An arginine on a helix of the target is the residue to watch: it carries a positive charge, and the starting binder meets it from several sides at once. The target is a bacterial nucleotidyltransferase domain-containing protein, and the binder is a nanobody. Every structure and every change in binding described here is a structure prediction model's judgement of the interface, not a measurement.

Target sequence: MESENKNLLKLKELVTGFLKDEKVTILVFGSRARKENLPFSDVDIGIMPHNGFSDIKLALLREKIEDSSIPYKVDIVNLAEVSQGFRKEVLKDAVIWKD
Starting nanobody sequence: QVQLQESGGGSVQAGGSLRLSCVASGSISSLLMVDWYRQAPGKQRELVAGILNIGITYYGDFVKGRFTISRDNAKNTVYLQMDSLKPEDTAVYYCAASSADPADGDKDYWGHGTQVTVSS

Structure prediction before any mutation:
Amino acid sequence: MESENKNLLKLKELVTGFLKDEKVTILVFGSRARKENLPFSDVDIGIMPHNGFSDIKLALLREKIEDSSIPYKVDIVNLAEVSQGFRKEVLKDAVIWKD
Amino acid sequence: QVQLQESGGGSVQAGGSLRLSCVASGSISSLLMVDWYRQAPGKQRELVAGILNIGITYYGDFVKGRFTISRDNAKNTVYLQMDSLKPEDTAVYYCAASSADPADGDKDYWGHGTQVTVSS
Repeated sequence: MESENKNLLKLKELVTGFLKDEKVTILVFGSRARKENLPFSDVDIGIMPHNGFSDIKLALLREKIEDSSIPYKVDIVNLAEVSQGFRKEVLKDAVIWKD
Repeated sequence: QVQLQESGGGSVQAGGSLRLSCVASGSISSLLMVDWYRQAPGKQRELVAGILNIGITYYGDFVKGRFTISRDNAKNTVYLQMDSLKPEDTAVYYCAASSADPADGDKDYWGHGTQVTVSS
């Protein structure tokens, strides 16, 4: 339990730090946002870019997470590039990490 | 049920500006999000910009700070201010929305589209 909370905080700090100079909103969605997750469940992260967002920057973030000690599978999506329907579903229950 | 009507399209020289308007038949505050999409001939439709009912905005990567989305709840309208226009911005621009009210179901609403033509 302590290590689970520490790992999620570590992930949040890694993602928000990596994106600190980007004009984006960072969201968590899916089962973790609804507090319906199992301890080992994936973490779903959404990025809402306020001024565009490079696919290269997104790939570098994924690589940084993969090289870290974070024990979750982390799915990261650019919410400006998904379907309108998917964006709608994400936003029903999303939790904001960075605004 | 929501109906969307775009206006403000037209022809402009490169470097010019246009403001598109999307008027909704219901209150725009009841819409979860309102988006602008565009589609040029032979290209896939792509997101230009969007705005959430809570005020968060987002933009496609190609915009690069040239466009600004905003809303005016009193006029029930979402605007797309387009500055520094390029010939590559030539397309039909569509307004689209999703309802925040679960009673409306999961329907997406689309406007008819407005033509933007940018000449060199």

Residues are numbered sequentially along each chain as shown, not by an antibody scheme. The arginine is the target's Arg87. In the starting model the binder's Asp35 forms a salt bridge with it, Tyr37 hydrogen-bonds to it, and Met33 and Tyr58 pack against it. Around it lie the target's Gln84, Lys88 and Leu91 on helices, Met48 and Pro49 on a strand, and a loop from His50 to Ser54. Each mutant below is compared with the running best, which at first is the starting design.

## Mutant 1: positions 32 and 108

Q: Statement: leucine 32 to phenylalanine in CDR1, together with aspartate 108 to histidine in CDR3, would impair recognition of the target. True?

A: Not true; recognition is predicted to improve, and this mutant becomes the running best. Leu32 packs on the target's Lys88, while Phe32 covers both Lys88 and Leu91. Asp108 hardly meets the target's Gln84, whereas His108 packs on it and hydrogen-bonds to it. The larger aromatic surface at 32 probably helps, but the two mutations arrive together and their shares can't be separated.

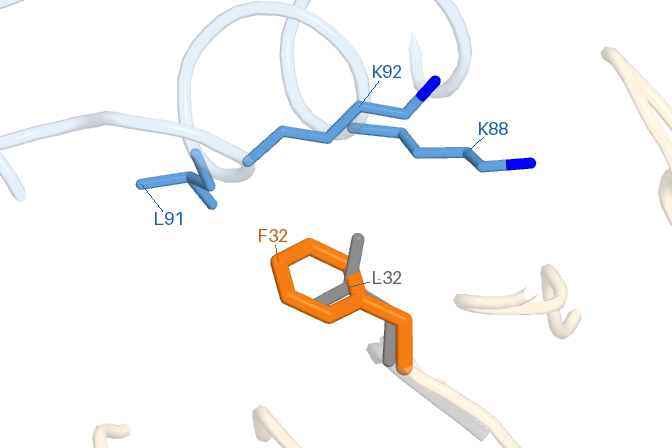
Leucine 32 to phenylalanine, with the old side chain in gray, the new one in orange and the target's Lys88, Leu91 and Lys92 in blue. Here and below, any dashes link polar atoms that lie close in one sampled model; the description keeps to bonds found in a majority of the models.

## Mutant 2: positions 35 and 58

Q: Is it correct to say that the variant with aspartate 35 to asparagine in CDR1 and tyrosine 58 to glutamine in CDR2 outperforms the running best in binding the target?

A: Incorrect; it is predicted to underperform by a wide margin, and the running best stays. Asp35 holds the salt bridge to the target's Arg87 and hydrogen-bonds to Gln84. Tyr58 packs on the target's Met48, Pro49 and Arg87. With both replaced, the model can't place the binder confidently. A likely factor is that asparagine has no charge to offer Arg87.

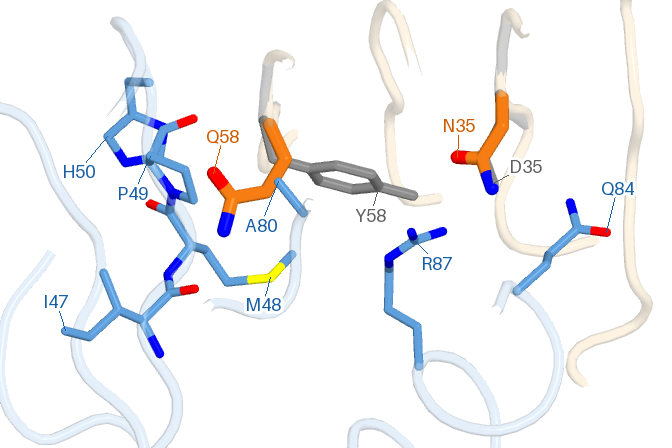
Tyrosine 58 to glutamine and aspartate 35 to asparagine, laid onto the earlier design's pose near the target's Met48, Pro49, Gln84 and Arg87.

## Mutant 3: positions 58 and 105

Q: Characterise the binding outcome of tyrosine 58 to proline in CDR2 combined with glycine 105 to proline in CDR3.

A: Strongly impaired binding, by prediction; the running best is kept. Tyr58 spreads over the target's Met48, Pro49 and Arg87, and the backbone of Gly105 hydrogen-bonds to the target's Lys88. The mutant yields no pose the model trusts, so neither contact can be followed. Proline has no aromatic ring to replace tyrosine's, which may be part of the loss.

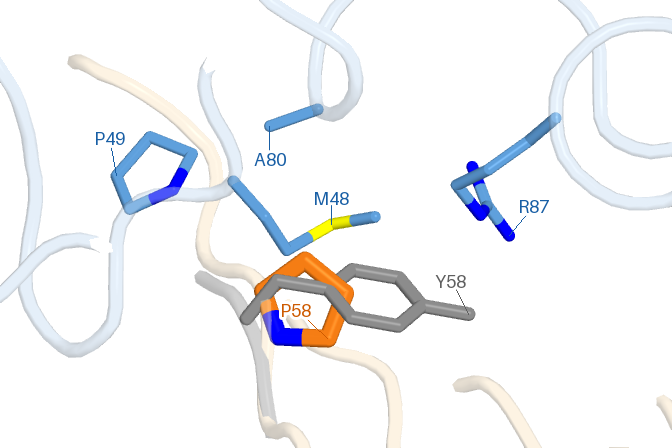
Tyrosine 58 to proline, near the target's Met48, Pro49, Ala80 and Arg87.

## Mutant 4: positions 97 and 98

Q: Categorise alanine 97 to glycine with serine 98 to valine, neighbours in CDR3: affinity-enhancing, affinity-reducing, or affinity-neutral.

A: Affinity-enhancing, and by a large predicted step; the pair joins the running best. Residue 97 only grazes the target's Gln84 before and after. Ser98 and Val98 both pack on the target's Lys88, and valine perhaps does so better, being larger and less polar. Elsewhere, the binder's Asp35 and Tyr37 now pack on Gln84 and the backbone of Ala96 hydrogen-bonds to it, while Gly65 loses its backbone bond to the target's Asn51.

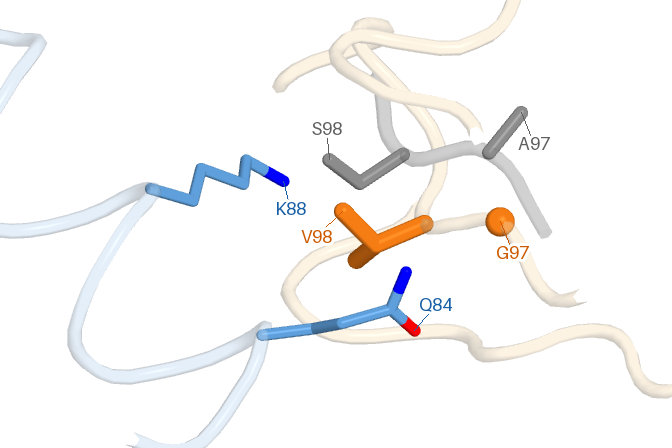
Serine 98 to valine and alanine 97 to glycine, beside the target's Gln84 and Lys88.

## Mutant 5: positions 32 and 108

Q: Statement: phenylalanine 32 to lysine, with histidine 108 returned to aspartate, would impair recognition of the target. True?

A: True, recognition is predicted to be badly impaired, and the running best stands. Phe32 packs on the target's Lys88 and Leu91; Lys32 keeps only Lys88. Asp108 loses the packing His108 had on the target's Gln84. One plausible reason is that a lysine at 32 sets positive charge against the positive Lys88.

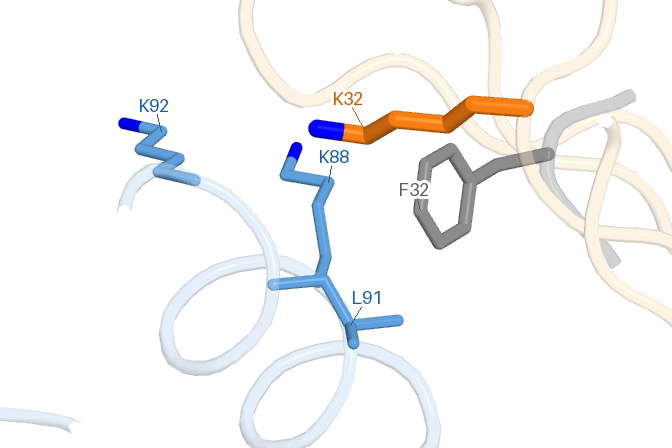
Phenylalanine 32 to lysine, near the target's Lys88, Leu91 and Lys92.

## Mutant 6: positions 56 and 107

Q: Is it correct to say that the variant with isoleucine 56 to threonine in CDR2 and lysine 107 to alanine in CDR3 outperforms the running best in binding the target?

A: Correct; it is predicted to outperform it, and both mutations are carried forward. The contacts don't show why. Residue 56 makes only light contact with the target's Met48 and His50 in either form, and residue 107 has no lasting contact with the target before or after. His108 even gives up its packing on the target's Gln84.

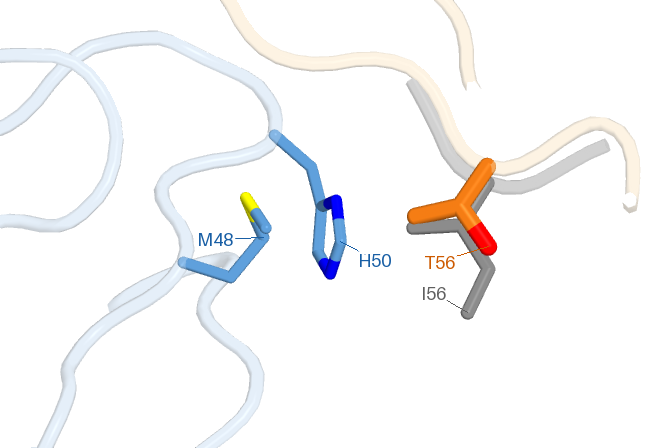
Isoleucine 56 to threonine, near the target's Met48 and His50.

## Mutant 7: positions 35 and 58

Q: Characterise the binding outcome of aspartate 35 to glutamate combined with tyrosine 58 to isoleucine.

A: Severely impaired binding, as modelled; the running best is unchanged. Asp35 pairs with the target's Arg87 and both packs on and hydrogen-bonds to Gln84. Tyr58 packs on the target's Met48, Pro49, Ala80 and Arg87, and also hydrogen-bonds to Arg87. The mutant has no reliable pose. Glutamate keeps the negative charge but is longer, so it may not fit the same space; isoleucine lacks the ring and hydroxyl.

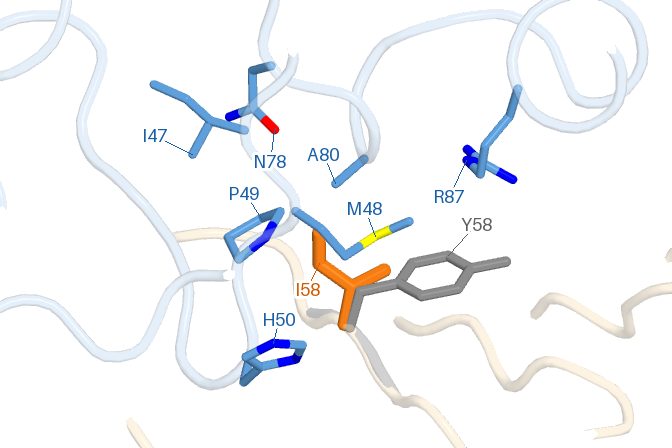
Tyrosine 58 to isoleucine, laid onto the earlier design's pose near the target's Met48, Pro49, Ala80 and Arg87.

## Mutant 8: positions 57 and 105

Q: Categorise threonine 57 to valine in CDR2 with glycine 105 to arginine in CDR3: affinity-enhancing, affinity-reducing, or affinity-neutral.

A: Affinity-reducing, with a large predicted drop; the running best remains. Position 57 keeps its backbone hydrogen bond to the target's His50. Position 105 changes more: Gly105 bonds through its backbone to the target's Lys88, and Arg105 holds no steady contact. A bulky, positive side chain near a lysine is a reasonable suspect, though the mutations were not tested apart.

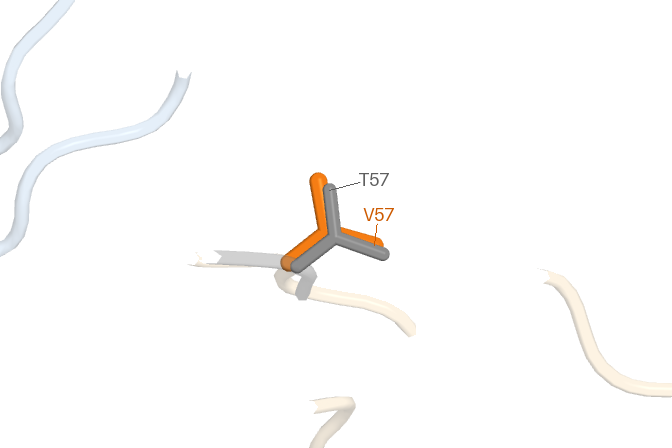
Threonine 57 to valine, with no target residue close enough to be drawn.

## Mutant 9: positions 35 and 59

Q: Statement: aspartate 35 to serine, with tyrosine 59 to valine in CDR2, would impair recognition of the target. True?

A: True, the prediction is a heavy loss of recognition, and the running best holds. Asp35 is the salt-bridge partner of the target's Arg87. Tyr59 packs on the target's His50 and shares a backbone-to-backbone hydrogen bond with Pro49. No dependable pose survives. Serine carries no charge, which probably costs the pairing with Arg87, but valine's part is unknown.

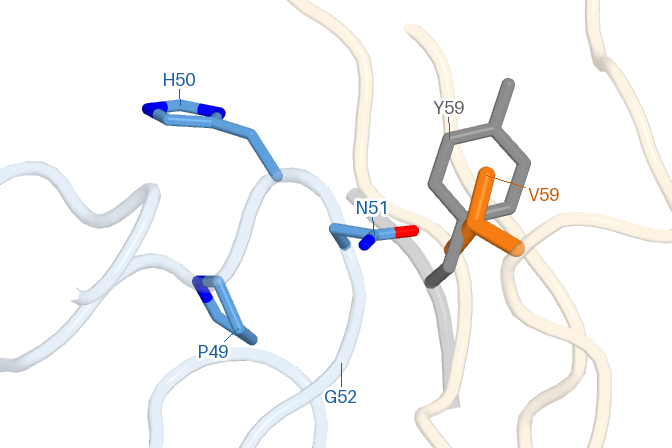
Tyrosine 59 to valine, laid onto the earlier design's pose near the target's Pro49, His50, Asn51 and Gly52.

## Mutant 10: positions 32 and 59

Q: Is it correct to say that the variant with phenylalanine 32 to tyrosine and tyrosine 59 to arginine outperforms the running best in binding the target?

A: Incorrect; it is expected to underperform, plainly though not drastically, and is not carried forward. Tyr32 keeps Phe32's packing on the target's Lys88 and Leu91. Arg59 keeps the backbone bond to the target's Pro49 and adds hydrogen bonds to His50, Asn51 and Gly52, but no longer packs on His50. The contacts alone don't explain the decline: more hydrogen bonds need not mean better predicted binding.

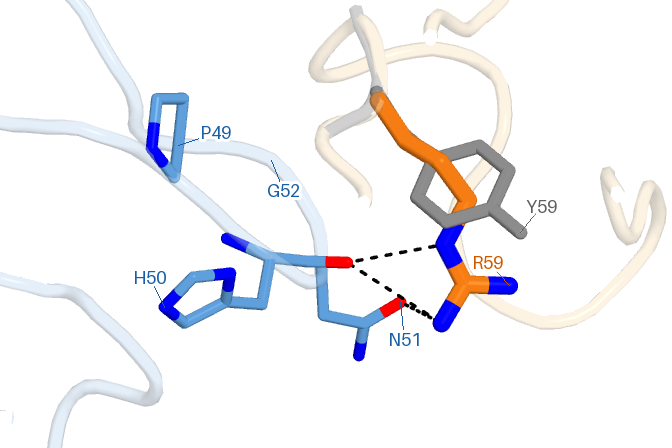
Tyrosine 59 to arginine, near the target's Pro49, His50, Asn51 and Gly52.

## Mutant 11: positions 32 and 97

Q: Characterise the binding outcome of phenylalanine 32 to leucine combined with glycine 97 to alanine.

A: Greatly impaired binding, according to the model, so the running best stays. Both mutations restore starting residues. Leu32 still packs on the target's Lys88 but loses Leu91, consistent with its smaller, non-aromatic side chain. Residue 97 grazes the target's Gln84 either way. Val98 and His108 gain packing on Gln84, yet the predicted result is still much poorer.

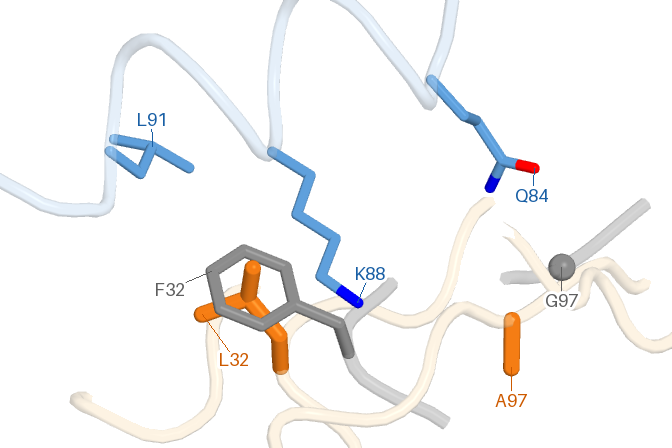
Phenylalanine 32 to leucine and glycine 97 to alanine, near the target's Gln84, Lys88 and Leu91.

## Mutant 12: positions 58 and 59

Q: Categorise tyrosine 58 to serine with tyrosine 59 to leucine: affinity-enhancing, affinity-reducing, or affinity-neutral.

A: Affinity-reducing, and strongly so by prediction; the running best is retained. Tyr58 covers the target's Met48, Pro49, Ala80 and Arg87, while its neighbour packs on His50. Once both aromatic rings are gone, the model finds no convincing pose. Serine is far too small to cover what Tyr58 covers, a likely contributor.

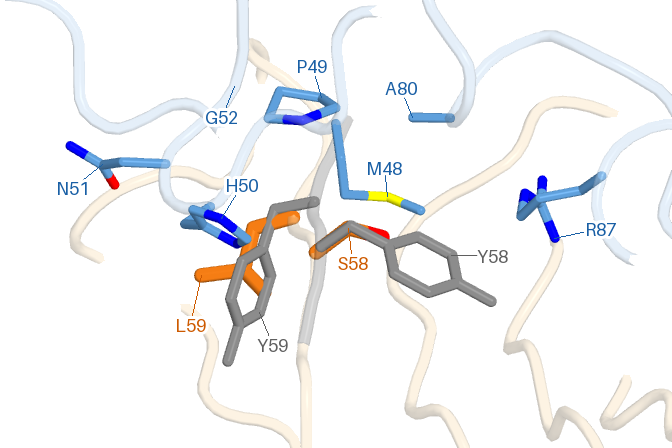
Tyrosine 58 to serine and tyrosine 59 to leucine, laid onto the earlier design's pose near the target's Met48, Pro49, His50 and Arg87.

## Mutant 13: positions 32 and 56

Q: Statement: phenylalanine 32 to leucine, with threonine 56 to isoleucine, would impair recognition of the target. True?

A: True, recognition is predicted to fall sharply, and the running best is untouched. Leu32 again holds the target's Lys88 but not Leu91, as its smaller side chain would suggest. Residue 56 touches the target's Met48 and His50 only lightly in both forms. Extra packing of Val98 on the target's Gln84 doesn't rescue the prediction.

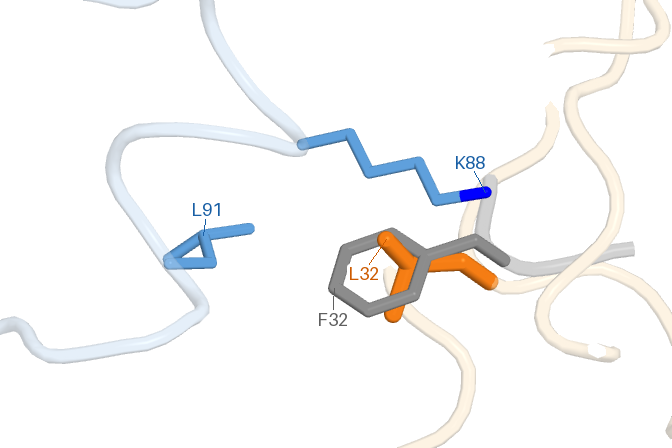
Phenylalanine 32 to leucine, near the target's Lys88 and Leu91.

## Mutant 14: positions 35 and 52

Q: Is it correct to say that the variant with aspartate 35 to tyrosine and leucine 52 to tyrosine in CDR2 outperforms the running best in binding the target?

A: Incorrect; it is predicted to fall far short, and the running best carries on. Asp35 engages the target's Arg87 and Gln84, and Leu52 packs on the target's Leu91. With two tyrosines, the pose is no longer trustworthy. At 35, tyrosine is both uncharged and much bulkier, which probably matters; what Tyr52 does alone is untested.

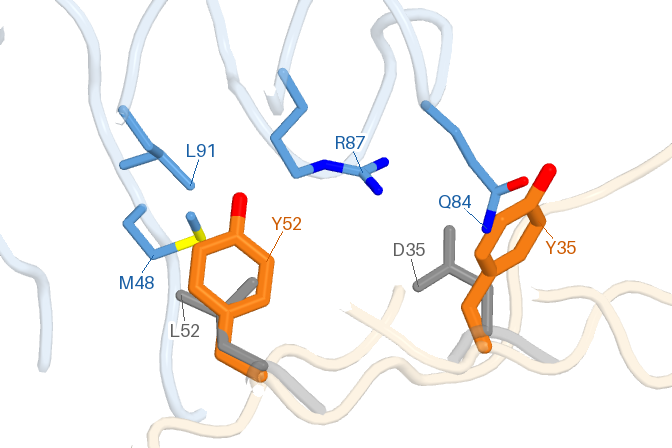
Aspartate 35 to tyrosine and leucine 52 to tyrosine, laid onto the earlier design's pose near the target's Met48, Gln84, Arg87 and Leu91.

## Mutant 15: positions 58 and 106

Q: Characterise the binding outcome of tyrosine 58 to isoleucine combined with aspartate 106 to valine in CDR3.

A: Much impaired binding, in the model's view; the running best stays put. Asp106 sits near the target's Glu89, a like charge that valine would remove, yet no overall gain appears. Tyr58's packing and its hydrogen bond to the target's Arg87 can't be traced, since the pose is unreliable. Isoleucine can't supply that side-chain hydrogen bond, a probable part of the cost.

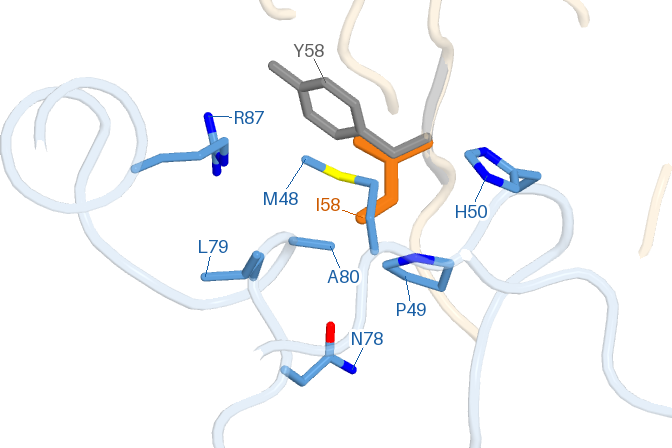
Tyrosine 58 to isoleucine, laid onto the earlier design's pose near the target's Met48, Pro49, Ala80 and Arg87.

## Mutant 16: positions 97 and 98

Q: Categorise glycine 97 to alanine with valine 98 to glycine: affinity-enhancing, affinity-reducing, or affinity-neutral.

A: Affinity-reducing, with a large predicted penalty; the running best is kept. Val98 packs on the target's Lys88, but Gly98, with no side chain to offer, only grazes Gln84. The disturbance reaches further: Asp35 loses its packing on Gln84, and Tyr58 loses both its packing on the target's Ala80 and its hydrogen bond to Arg87.

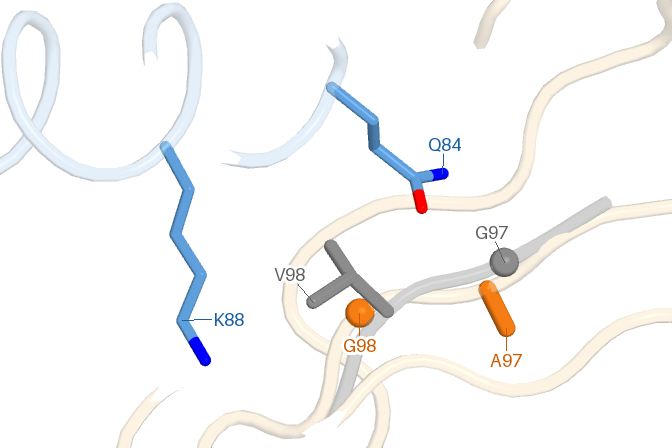
Valine 98 to glycine and glycine 97 to alanine, near the target's Gln84 and Lys88.

## Mutant 17: positions 56 and 108

Q: Statement: threonine 56 to isoleucine, with histidine 108 to aspartate, would impair recognition of the target. True?

A: True, a large impairment is predicted, and the running best persists. Ile56 brushes the target's Thr25 and Ile96 as well as Met48 and His50, all weakly. Residue 108 has only slight contact with Gln84 in either form. Elsewhere, Asp35, Tyr58 and Asp61 lose packing on the target's Gln84, Ala80 and Phe53. Why these mutations should cause that is not evident from the contacts.

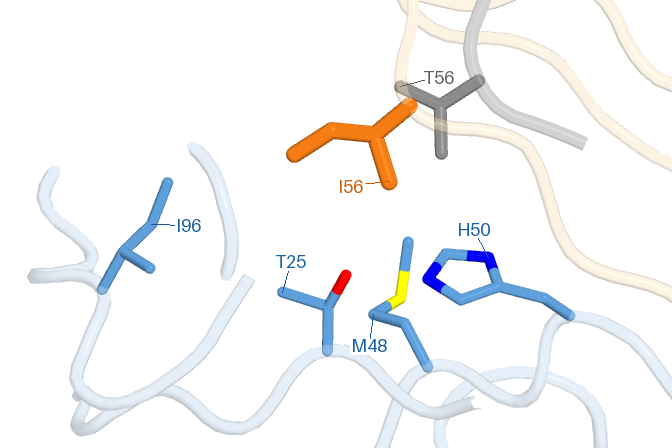
Threonine 56 to isoleucine, near the target's Thr25, Met48, His50 and Ile96.

## Mutant 18: positions 35 and 58

Q: Is it correct to say that the variant with aspartate 35 to isoleucine and tyrosine 58 to histidine outperforms the running best in binding the target?

A: Incorrect; it is predicted to do far worse and is set aside. Asp35's salt bridge and Tyr58's broad packing both meet the target's Arg87, and the model offers no solid pose without them. Isoleucine can't answer Arg87's charge, a likely cause, while histidine's separate effect stays unknown.

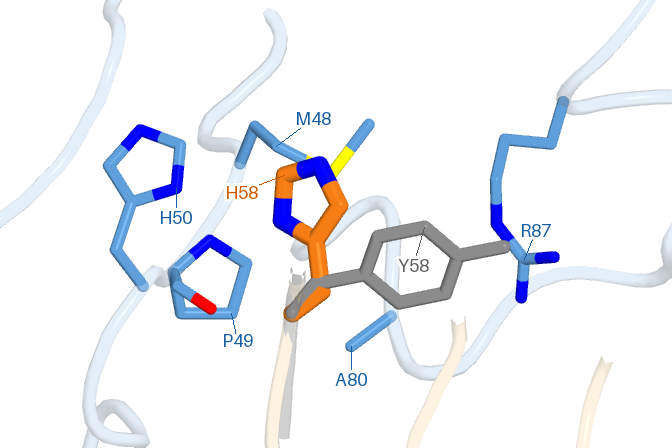
Tyrosine 58 to histidine, laid onto the earlier design's pose near the target's Met48, Pro49, His50, Ala80 and Arg87.

## What this target wants from a binder

The overall best is mutant 6, predicted to bind far better than the start. It carries Phe32, Thr56, Gly97, Val98, Ala107 and His108.

Final nanobody sequence: QVQLQESGGGSVQAGGSLRLSCVASGSISSLFMVDWYRQAPGKQRELVAGILNIGTTYYGDFVKGRFTISRDNAKNTVYLQMDSLKPEDTAVYYCAGVSADPADGDAHYWGHGTQVTVSS

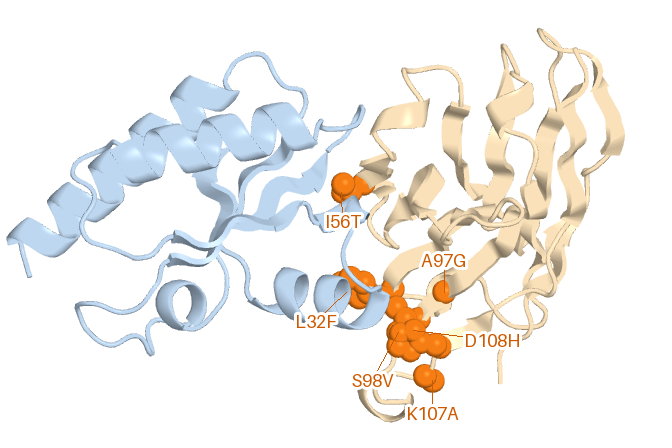
The whole final complex, with the target in pale blue, the binder in pale orange and the side chains that differ from the start as orange spheres.

The predictions favor a negative, compact side chain at 35, facing the target's Arg87 and Gln84. Asparagine, glutamate, serine, tyrosine and isoleucine all accompany heavy predicted losses there. At 58 they favor tyrosine, which packs across the target's Met48, Pro49, Ala80 and Arg87; glutamine, proline, isoleucine, serine and histidine all fare badly. Every one of these mutants carried a second mutation, so the exact cost of each is uncertain.

At 32, an aromatic side chain suits the target's Lys88 and Leu91. Phenylalanine is the best found, leucine and lysine lose Leu91, and tyrosine keeps the contacts in a mutant that still scores lower overall. At 98, valine over the target's Lys88 looks better than glycine, and seems better than serine, though residue 97 changed each time. Tyrosine at 59 is worth keeping beside the target's Pro49 and His50, and glycine at 105 lets the backbone meet Lys88; proline and arginine there both coincide with large losses.

Threonine at 56 and histidine at 108 belong to the best design, but their contacts are slight and their individual value is unproven. What to avoid, on these predictions, is losing the negative charge facing Arg87, trading away the tyrosine at 58, placing added positive charge near Lys88, or counting hydrogen bonds as if more were always better.